The binder covers a surface of the bacterial CRISPR-associated endoribonuclease Cas2 where an exposed strand runs beside a helix, with an acidic loop at one end and the protein's C-terminal stretch nearby. It is a nanobody of 125 residues, numbered sequentially along the chain rather than by an antibody scheme. All structures and binding outcomes here come from a prediction model, and none has been tested experimentally.

The target sequence is: MDVFVVVTYDIADRARRAEVSSELENYGMRVQRSVFECYLDPDQIDALKESLFAMIDDSADNVRFYFLCRKDRARVSIEGVKLIYRDEDYFMI

The starting nanobody is: QVQLVESGGGSVQAGGSLRLSCAASGQTLSDLTVGWFRQAPGKEREGVAALSGFFKKTYYADSVKGRFTVSLDNAKNTVYLQMNSLKPEDTALYYCAAALAAILGSLRPESYDYWGQGTQVTVSA

The two are predicted to dock like this:
Amino acid sequence: MDVFVVVTYDIADRARRAEVSSELENYGMRVQRSVFECYLDPDQIDALKESLFAMIDDSADNVRFYFLCRKDRARVSIEGVKLIYRDEDYFMI
Amino acid sequence: QVQLVESGGGSVQAGGSLRLSCAASGQTLSDLTVGWFRQAPGKEREGVAALSGFFKKTYYADSVKGRFTVSLDNAKNTVYLQMNSLKPEDTALYYCAAALAAILGSLRPESYDYWGQGTQVTVSA
């Protein structure tokens, strides 16, 4: 049911960035300045997406959701961002 | 590595229709965000339409709403842009782009990681 989701954001406006960061703290754990790791069910994913969409400026801001399953949880290196996670965290609740 | 190959471009008269295709290899598009962008001579590249396969959500620029439809064929790992009621101002080089994530703010070219070579669409008056 729960999906491992990594959320990253690039938001220049300080007020909007703080609002997005605060909302993400309700769903997961910050692992880097602009990176959160979350374990979410589908309803939580939809709620988070709608909440963040209401907060951001579509023309200036970017929020990215990476949806990972166990076999795809290997280390992920993304241009300008490194994501580190462990397989046991996915299955060792 | 994701590779994107566009096809379906060509010349049509105003009011006509075209369907662009973007075939992907290296990643399943249903896990990604795919966008269509266009660039006319002398203008900046602009977002046209985007699709998040995961959220089953589509996004359209105001200039194309009601005329263009983006869709995904999971079996063929291919995204389509159906363009109806074409106008001369739709003339441009059209690009398919993909990101390794579901994206909010999806009509911005800076949000995309992989790009196709582009396919030309020309609409004559």
């Amino acid at each position: 049911m729960d999906v491992f989701v990594v959320v990253t954001y690039d938001i220049a406006d300080r007020a909007r960035r703080a609002e997005v960061s605060s909302e993400l703290e309700n769903y997961g754990m910050r692992v880097q300045r602009s990176v959160f790791e979350c374990y979410l069910d589908p309803d939580q994913i939809d709620a988070l997406k709608e909440s963040l969409f209401a907060m951001i400026d579509d023309s200036a801001d970017n929020v990215r959701f990476y949806f990972l399953c166990r076999k795809d949880r290997a280390r992920v290196s993304i241009e300008g961002v490194k994501l580190i996670y462990r397989d046991e965290d996915y299955f060792m609740i | 590595q994701v590779q994107l190959v566009e096809s379906g471009g060509g010349s049509v008269q105003a009011g006509g229709s075209l369907r662009l295709s973007c075939a992907a290899s290296g990643q399943t598009l249903s896990d990604l965000t795919v966008g269509w962008f266009r660039q006319a001579p002398g203008k900046e590249r602009e977002g046209v339409a985007a699709l998040s396969g995961f959220f089953k959500k589509t996004y359209y620029a105001d200039s194309v709403k009601g005329r263009f439809t983006v869709s995904l064929d999971n079996a063929k790992n291919t995204v389509y842009l159906q363009m109806n009621s074409l106008k001369p101002e739709d003339t441009a080089l059209y690009y398919c782009a993909a990101a390794l994530a579901a994206i909010l703010g999806s009509l911005r070219p800076e949000s995309y990681d992989y790009w196709g070579q582009g396919t030309q669409v020309t609409v004559s008056a």

At the outset, the binder's CDR2 lays Phe54 against target Ile45 and Phe67, and Phe55 against Lys49, Phe65 and Phe67. In CDR3, Ala102 and Leu104 form backbone hydrogen bonds with the target strand at Phe65 and Val63, while Asp113 forms a salt bridge with Arg64. Each mutant is built on the best design so far and compared with it. Mutations are always in the binder, and the residues they contact belong to the target.

The first mutant, Gly105 to Ser with Arg108 to Pro, is a far poorer predicted binder than the start. Both original residues only graze the region around the target's acidic loop, yet the mutant cannot be placed reliably. Losing a flexible glycine and gaining a rigid proline may distort CDR3.

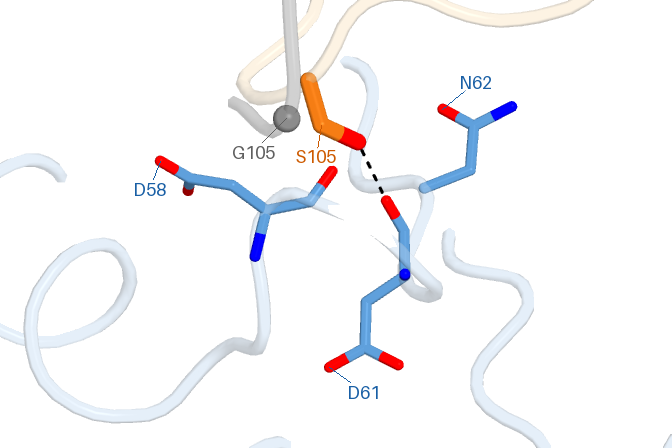
Gly105 to Ser near target Asp58, Asp61 and Asn62, with the old side chain gray, the new one orange and target residues blue. Here and below, any dashes link polar atoms that lie close in one sampled model; a bond that most other predictions lack is treated as absent in the text.

Lys57 to Arg with Ser111 to Asp gives a far better predicted binder. Arg57 reaches Phe53, where the lysine had no lasting partner. Asp111 keeps the serine's hydrogen bond to Asn62 and adds a salt bridge with Arg64, plausibly a better match for that positive charge. The binder settles differently: Phe54 gains Lys49 and Phe65, while Ala102 and Leu104 give up some packing. Both mutations are carried forward, their shares of the gain unresolved.

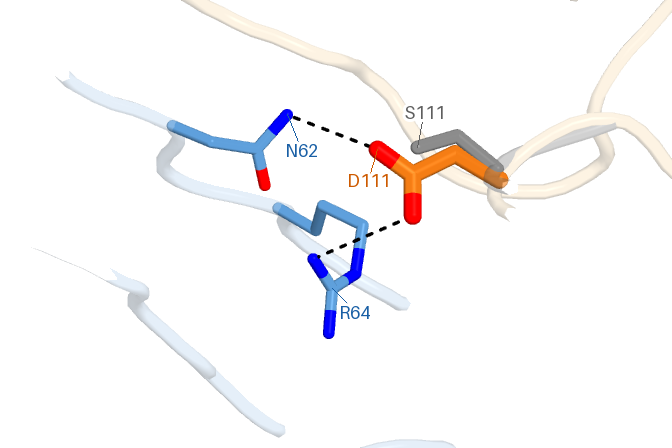
Ser111 to Asp beside target Asn62 and Arg64, with the old binder laid onto the new pose.

Ser30 to Ile and Leu104 to Ile together make a much poorer predicted binder. Position 30, in CDR1, stays clear of the target. Ile104 keeps the backbone bond but trades Leu52 for Val63, and Phe54 loses Lys49 and Phe65. Branching close to the backbone may fit this hydrophobic site less well.

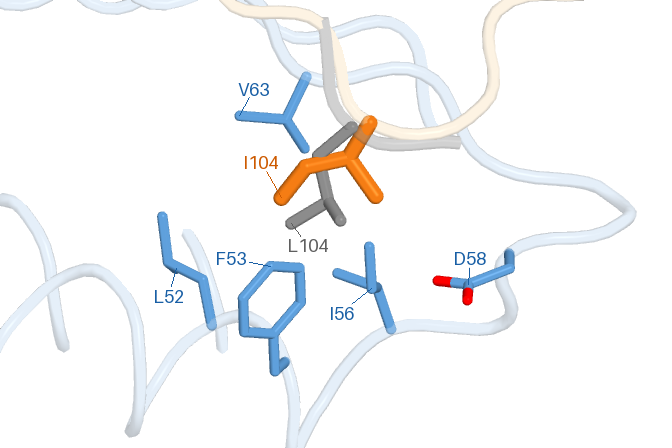
Leu104 to Ile among target Leu52, Phe53, Ile56, Asp58 and Val63.

With Ser106 to Gly and Asp111 to Ser, the design becomes a far poorer predicted binder. Gly106 drops the serine's backbone hydrogen bonds to Asp58 and Asp61, perhaps through added flexibility, and Ser111 cannot form a salt bridge. The binder slips toward its starting arrangement, with Asp113 again pairing with Arg64 and Phe54 leaving Lys49 and Phe65.

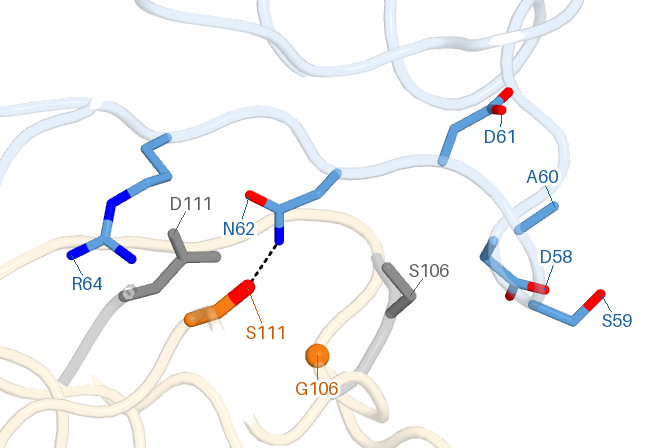
Asp111 to Ser and Ser106 to Gly beside target Asp58 to Asn62 and Arg64.

Ala101 to Leu combined with Ile103 to Gly is also a much poorer predicted binder, and no dependable complex emerges. Ala101 sat against Arg64 and Tyr66, and Ile103 against Arg64. Leucine may crowd the strand, while glycine removes a supporting side chain.

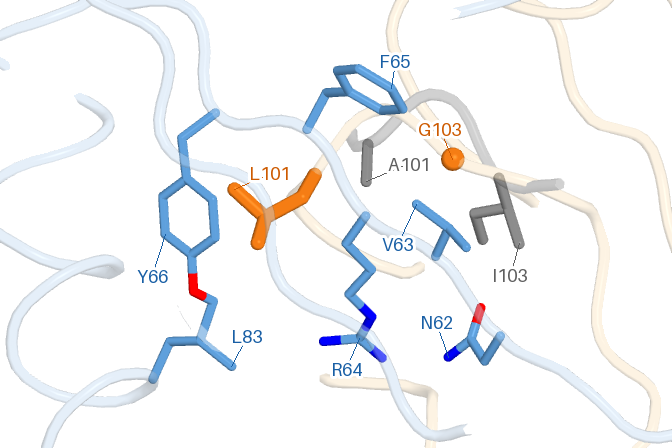
Ala101 to Leu and Ile103 to Gly along the target strand from Asn62 to Tyr66.

Leu29 to Gln with Ser30 to Ile yields a better predicted binder. Neither position holds a contact before or after, but binder Leu32 now meets Phe67 and binder Leu100 meets Phe91. The effect seems indirect, perhaps a reshaping of CDR1, and both mutations are kept. Since Ile30 is tolerated here, its earlier failure more likely reflects Ile104.

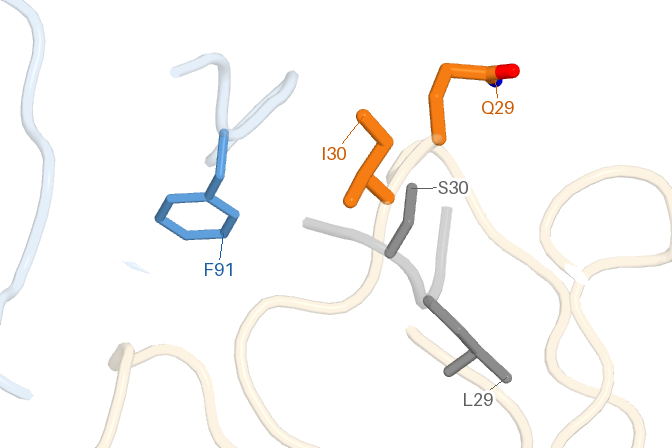
Leu29 to Gln and Ser30 to Ile with target Phe91, the old binder laid onto the new pose.

The mutant carrying Thr28 to Tyr and Phe55 to Val is a poorer predicted binder. Tyr28 makes a new contact with Phe91, but Val55 retains only Lys49, losing Phe53 and Phe65. The binder moves, and its Leu32 leaves Phe67. The added ring apparently does not make up for the one removed.

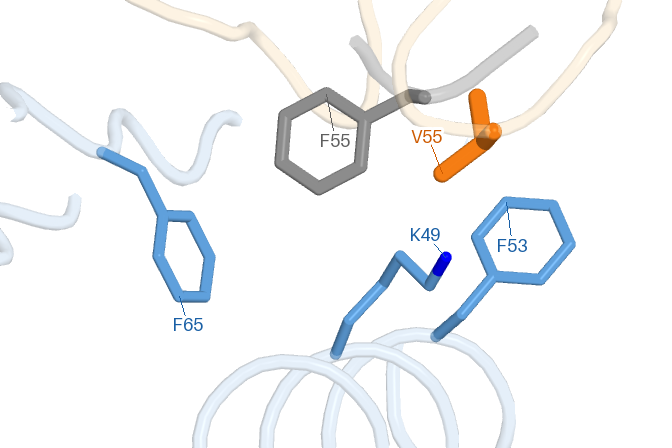
Phe55 to Val beside target Lys49, Phe53 and Phe65.

Phe54 to Pro with Leu100 to Arg likewise produces a poorer predicted binder. Proline gives up the packing against Ile45, Lys49, Phe65 and Phe67, along with the backbone hydrogen bond to Lys49. Arg100 keeps Tyr85 but loses Phe91. Both mutations remove hydrophobic contact, a likely source of the decline.

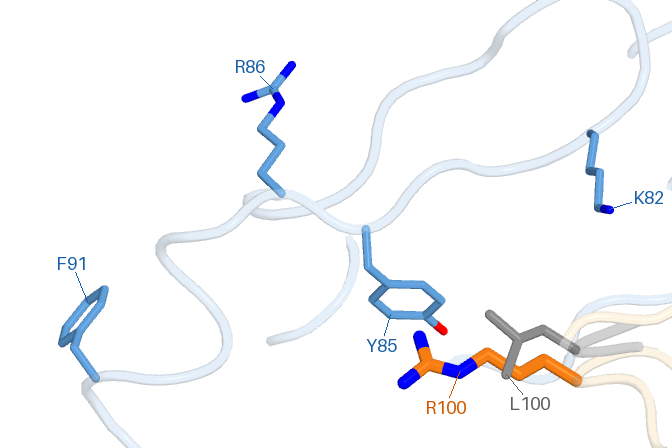
Leu100 to Arg near target Lys82, Tyr85, Arg86 and Phe91.

Changing Ile30 to Val and Arg108 to Thr leaves a poorer predicted binder. Position 30 remains away from the target. Arg108 formed a salt bridge with Asp10 and leaned on Asn62, and the short, neutral threonine does neither. Binder Ser106 also loses its backbone bonds, so the arginine may help anchor this part of CDR3.

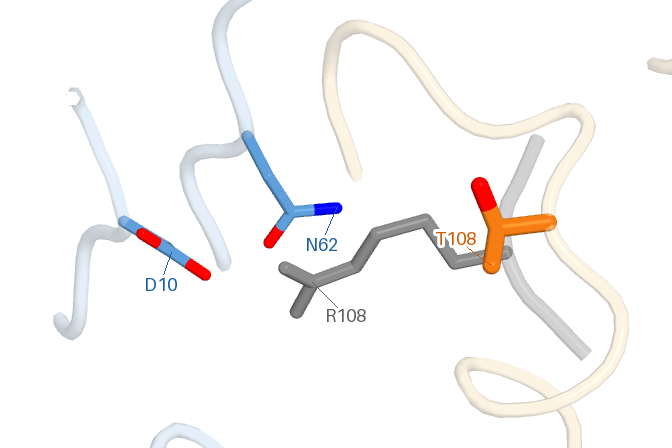
Arg108 to Thr beside target Asp10 and Asn62.

Phe54 to Trp with Tyr114 to Met is a far poorer predicted binder. Trp54 touches the same residues as phenylalanine but lacks the backbone bond to Lys49. Met114 loses a faint contact with Tyr85 and Arg86, and Ser106 releases the acidic loop. These changes only partly explain so large a drop.

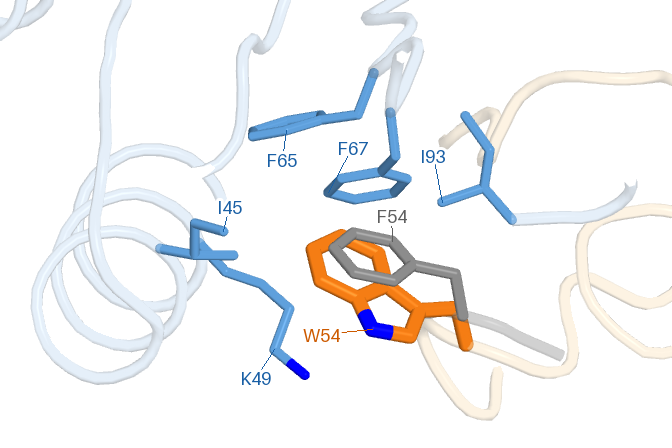
Phe54 to Trp among target Ile45, Lys49, Phe65, Phe67 and Ile93.

Leu104 to Tyr and Gly105 to Tyr give a much poorer predicted binder. Tyr104 keeps the leucine's contacts and extends to Asp58, while Tyr105 gains a backbone hydrogen bond to Asn62. However, Ser106 loses its bonds and Arg57 leaves Phe53, suggesting that the added bulk displaces other parts of the binder.

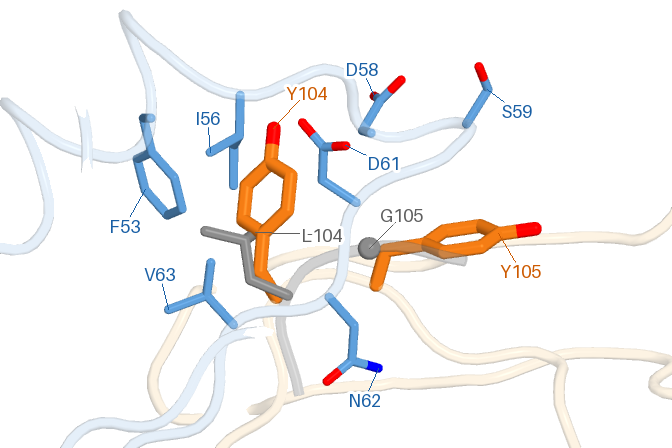
Leu104 to Tyr and Gly105 to Tyr near target Phe53, Ile56, Asp58, Asn62 and Val63.

Pairing Phe55 to Gly with Asp111 to Glu makes a far poorer predicted binder. Glycine abandons Lys49, Phe53 and Phe65. Glu111 preserves the salt bridge with Arg64 but not the hydrogen bond to Asn62. A new salt bridge from binder Arg57 to Glu50 evidently fails to offset these losses.

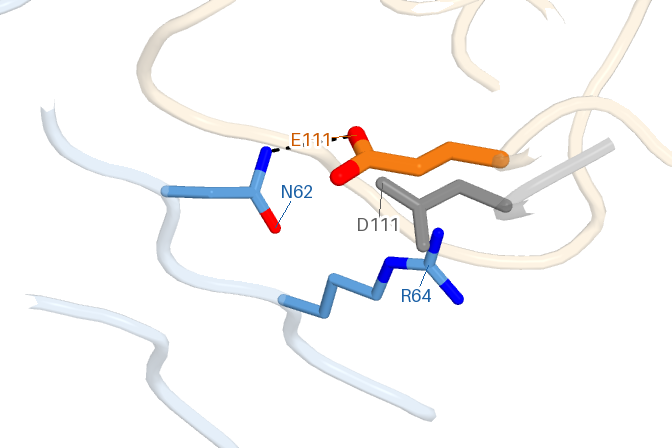
Asp111 to Glu beside target Asn62 and Arg64.

Leu104 to Phe with Asp111 to Glu is again a much poorer predicted binder. This time Glu111 retains all of the aspartate's interactions. Phe104, like the tyrosine, reaches Asp58, and Ser106 again lets go of the acidic loop. The repetition suggests that a ring is too bulky here, although the longer glutamate may contribute.

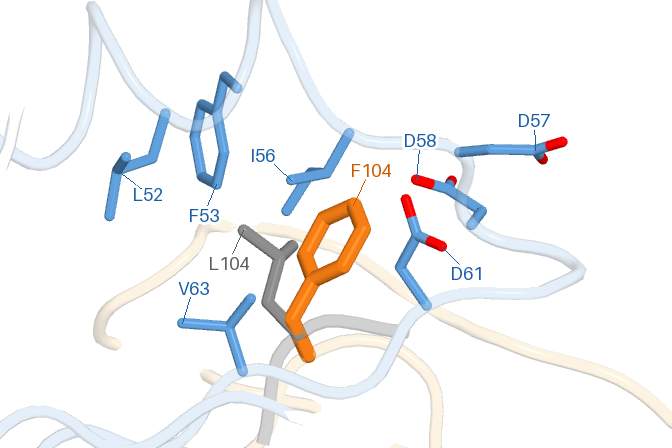
Leu104 to Phe near target Leu52, Phe53, Ile56, Asp58 and Val63.

The combination of Leu100 to Phe and Ala101 to Trp is a far poorer predicted binder, with no reliable placement. Leu100 lay against Tyr85 and Phe91, and Ala101 against Arg64 and Tyr66. Large rings here may keep CDR3 from approaching the strand.

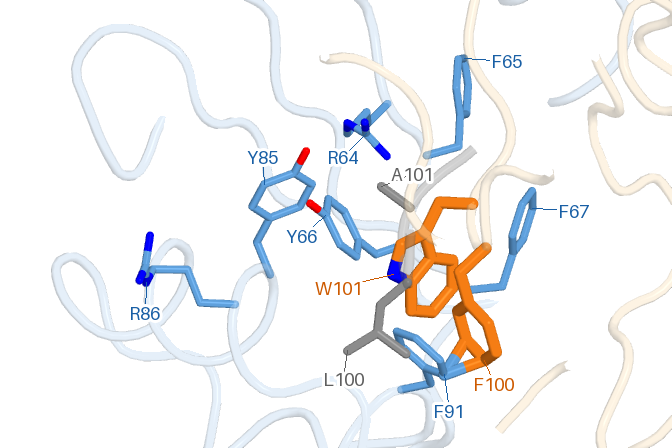
Ala101 to Trp and Leu100 to Phe near target Arg64, Tyr66, Tyr85 and Phe91.

Ala101 to Val with Tyr114 to Trp also gives a far poorer predicted binder whose position is uncertain. Tyr114 was only at the rim, whereas Ala101 adjoined the strand pairing. Valine, leucine and tryptophan at 101 all accompany the loss of a defined complex, which points to very limited room, though none is tested alone.

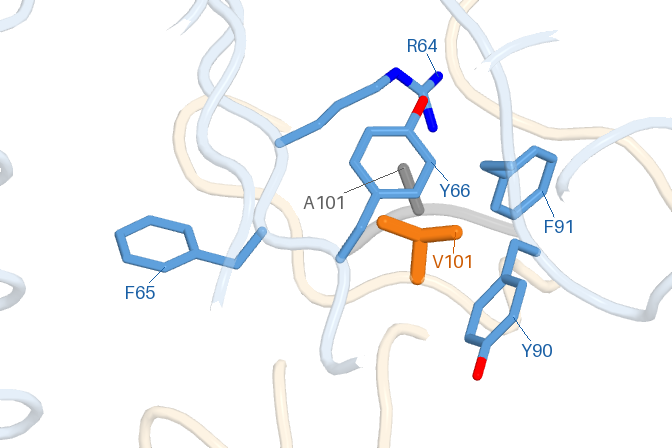
Ala101 to Val near target Arg64, Phe65, Tyr66, Tyr90 and Phe91.

Leu100 to Ile with Arg108 to Asn results in a poorer predicted binder. Ile100 meets Tyr66 instead of Tyr85 and Phe91. Asn108 loses Asp10 and Asn62, and the Ser106 bonds disappear as they did with threonine, consistent with a need for a long, positive side chain.

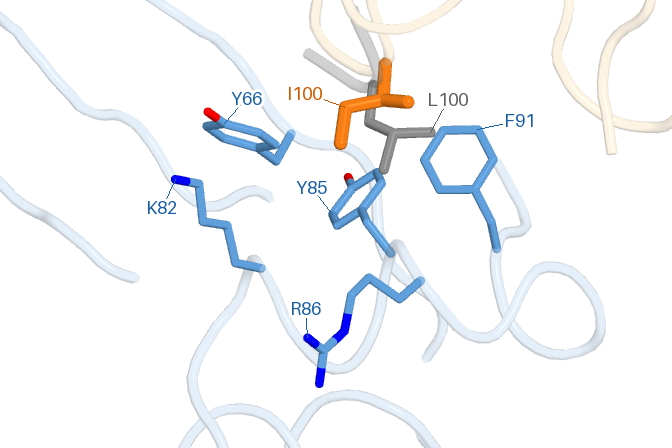
Leu100 to Ile among target Tyr66, Lys82, Tyr85, Arg86 and Phe91.

Introducing Leu100 to Trp and Ser106 to Trp makes a much poorer predicted binder. Trp100 keeps Tyr85 but not Phe91, and Trp106 rests on Asp58, keeping that backbone bond while losing the one to Asp61. The binder repositions, perhaps to accommodate the rings, and Leu32 and Phe54 part from Phe67 and Lys49 respectively.

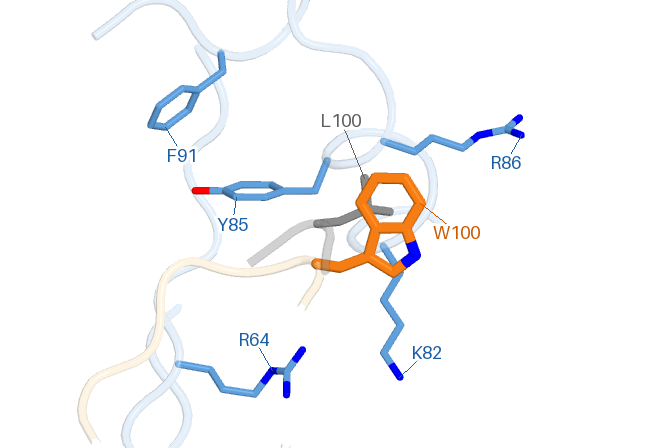
Leu100 to Trp near target Arg64, Lys82, Tyr85, Arg86 and Phe91.

Ile103 to Thr with Arg108 to Leu is a far poorer predicted binder. Thr103 still touches Arg64, but Leu108 forfeits Asp10 and Asn62. The backbone bonds from Leu104 to Val63 and from Ser106 to Asp58 break, suggesting that CDR3 loosens when it loses both hydrophobic support and a charged anchor.

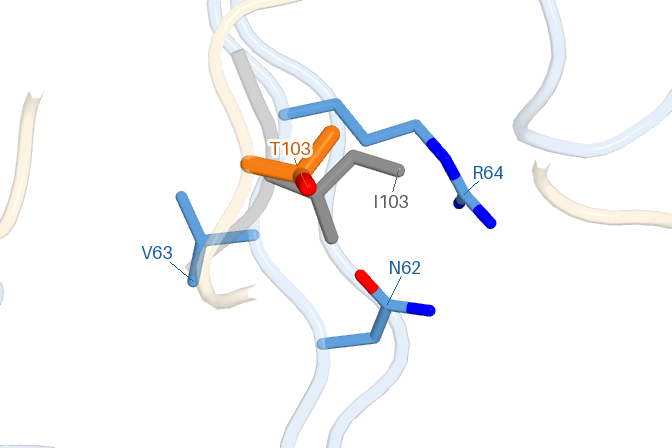
Ile103 to Thr beside target Asn62, Val63 and Arg64.

Leu32 to Tyr and Ile103 to Val produce a much poorer predicted binder. Tyr32 keeps Phe67 but loses Phe91, and Val103 stays against Arg64. Binder Leu100 also leaves Phe91, and backbone bonds involving Lys49 and Asp61 are lost. The tyrosine may disturb packing around Phe91, though the smaller valine could share responsibility.

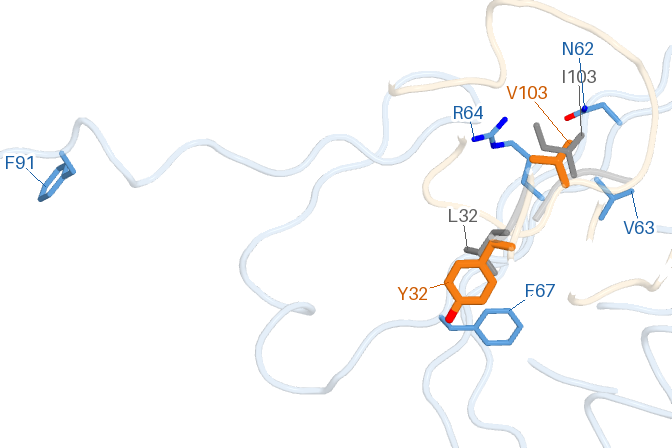
Ile103 to Val and Leu32 to Tyr near target Arg64, Phe67 and Phe91.

The best design overall therefore carries Leu29 to Gln, Ser30 to Ile, Lys57 to Arg and Ser111 to Asp. It is a far better predicted binder than the start, and its interface is modelled with confidence.

Its sequence is: QVQLVESGGGSVQAGGSLRLSCAASGQTQIDLTVGWFRQAPGKEREGVAALSGFFKRTYYADSVKGRFTVSLDNAKNTVYLQMNSLKPEDTALYYCAAALAAILGSLRPEDYDYWGQGTQVTVSA

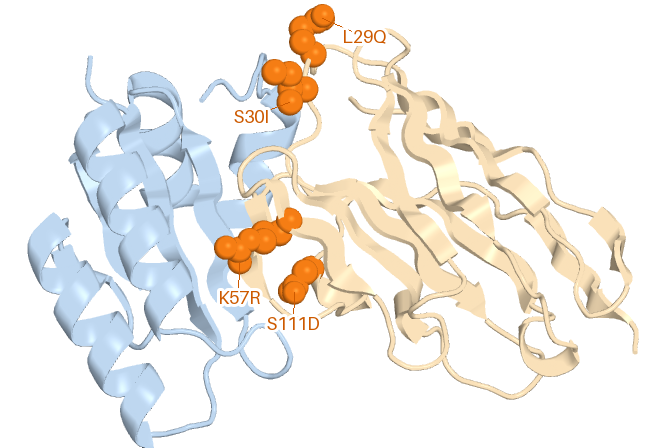
The whole final complex, with the target pale blue, the binder pale orange and the side chains that differ from the start as orange spheres.

Because the mutations come in pairs, preferences at single positions remain inferences. The predictions favor a CDR3 that runs closely along the target strand, with backbone bonds from binder Ala102 to Phe65, Leu104 to Val63, and Ser106 to Asp58 and Asp61. That fit appears to need a small alanine at 101, isoleucine at 103, glycine at 105, and leucine at 104 against Phe53 and Ile56. Complementary charges flank it, with binder Asp111 facing Arg64, Arg108 facing Asp10 and Asp113 facing Lys82.

The hydrophobic surface formed by target Ile45, Phe53, Phe65, Phe67 and the aliphatic part of Lys49 is best covered, in these models, by phenylalanines at binder positions 54 and 55, with Arg57 alongside. Leucines at 32 and 100 suit Phe91, possibly helped indirectly by Gln29 and Ile30. The predictions argue against enlarging position 101, placing aromatic rings at 100 or 104 to 106, replacing either CDR2 phenylalanine, or removing the charge at 108 or 111. Above all, they disfavor new contacts that come at the expense of the backbone bonds to the acidic loop.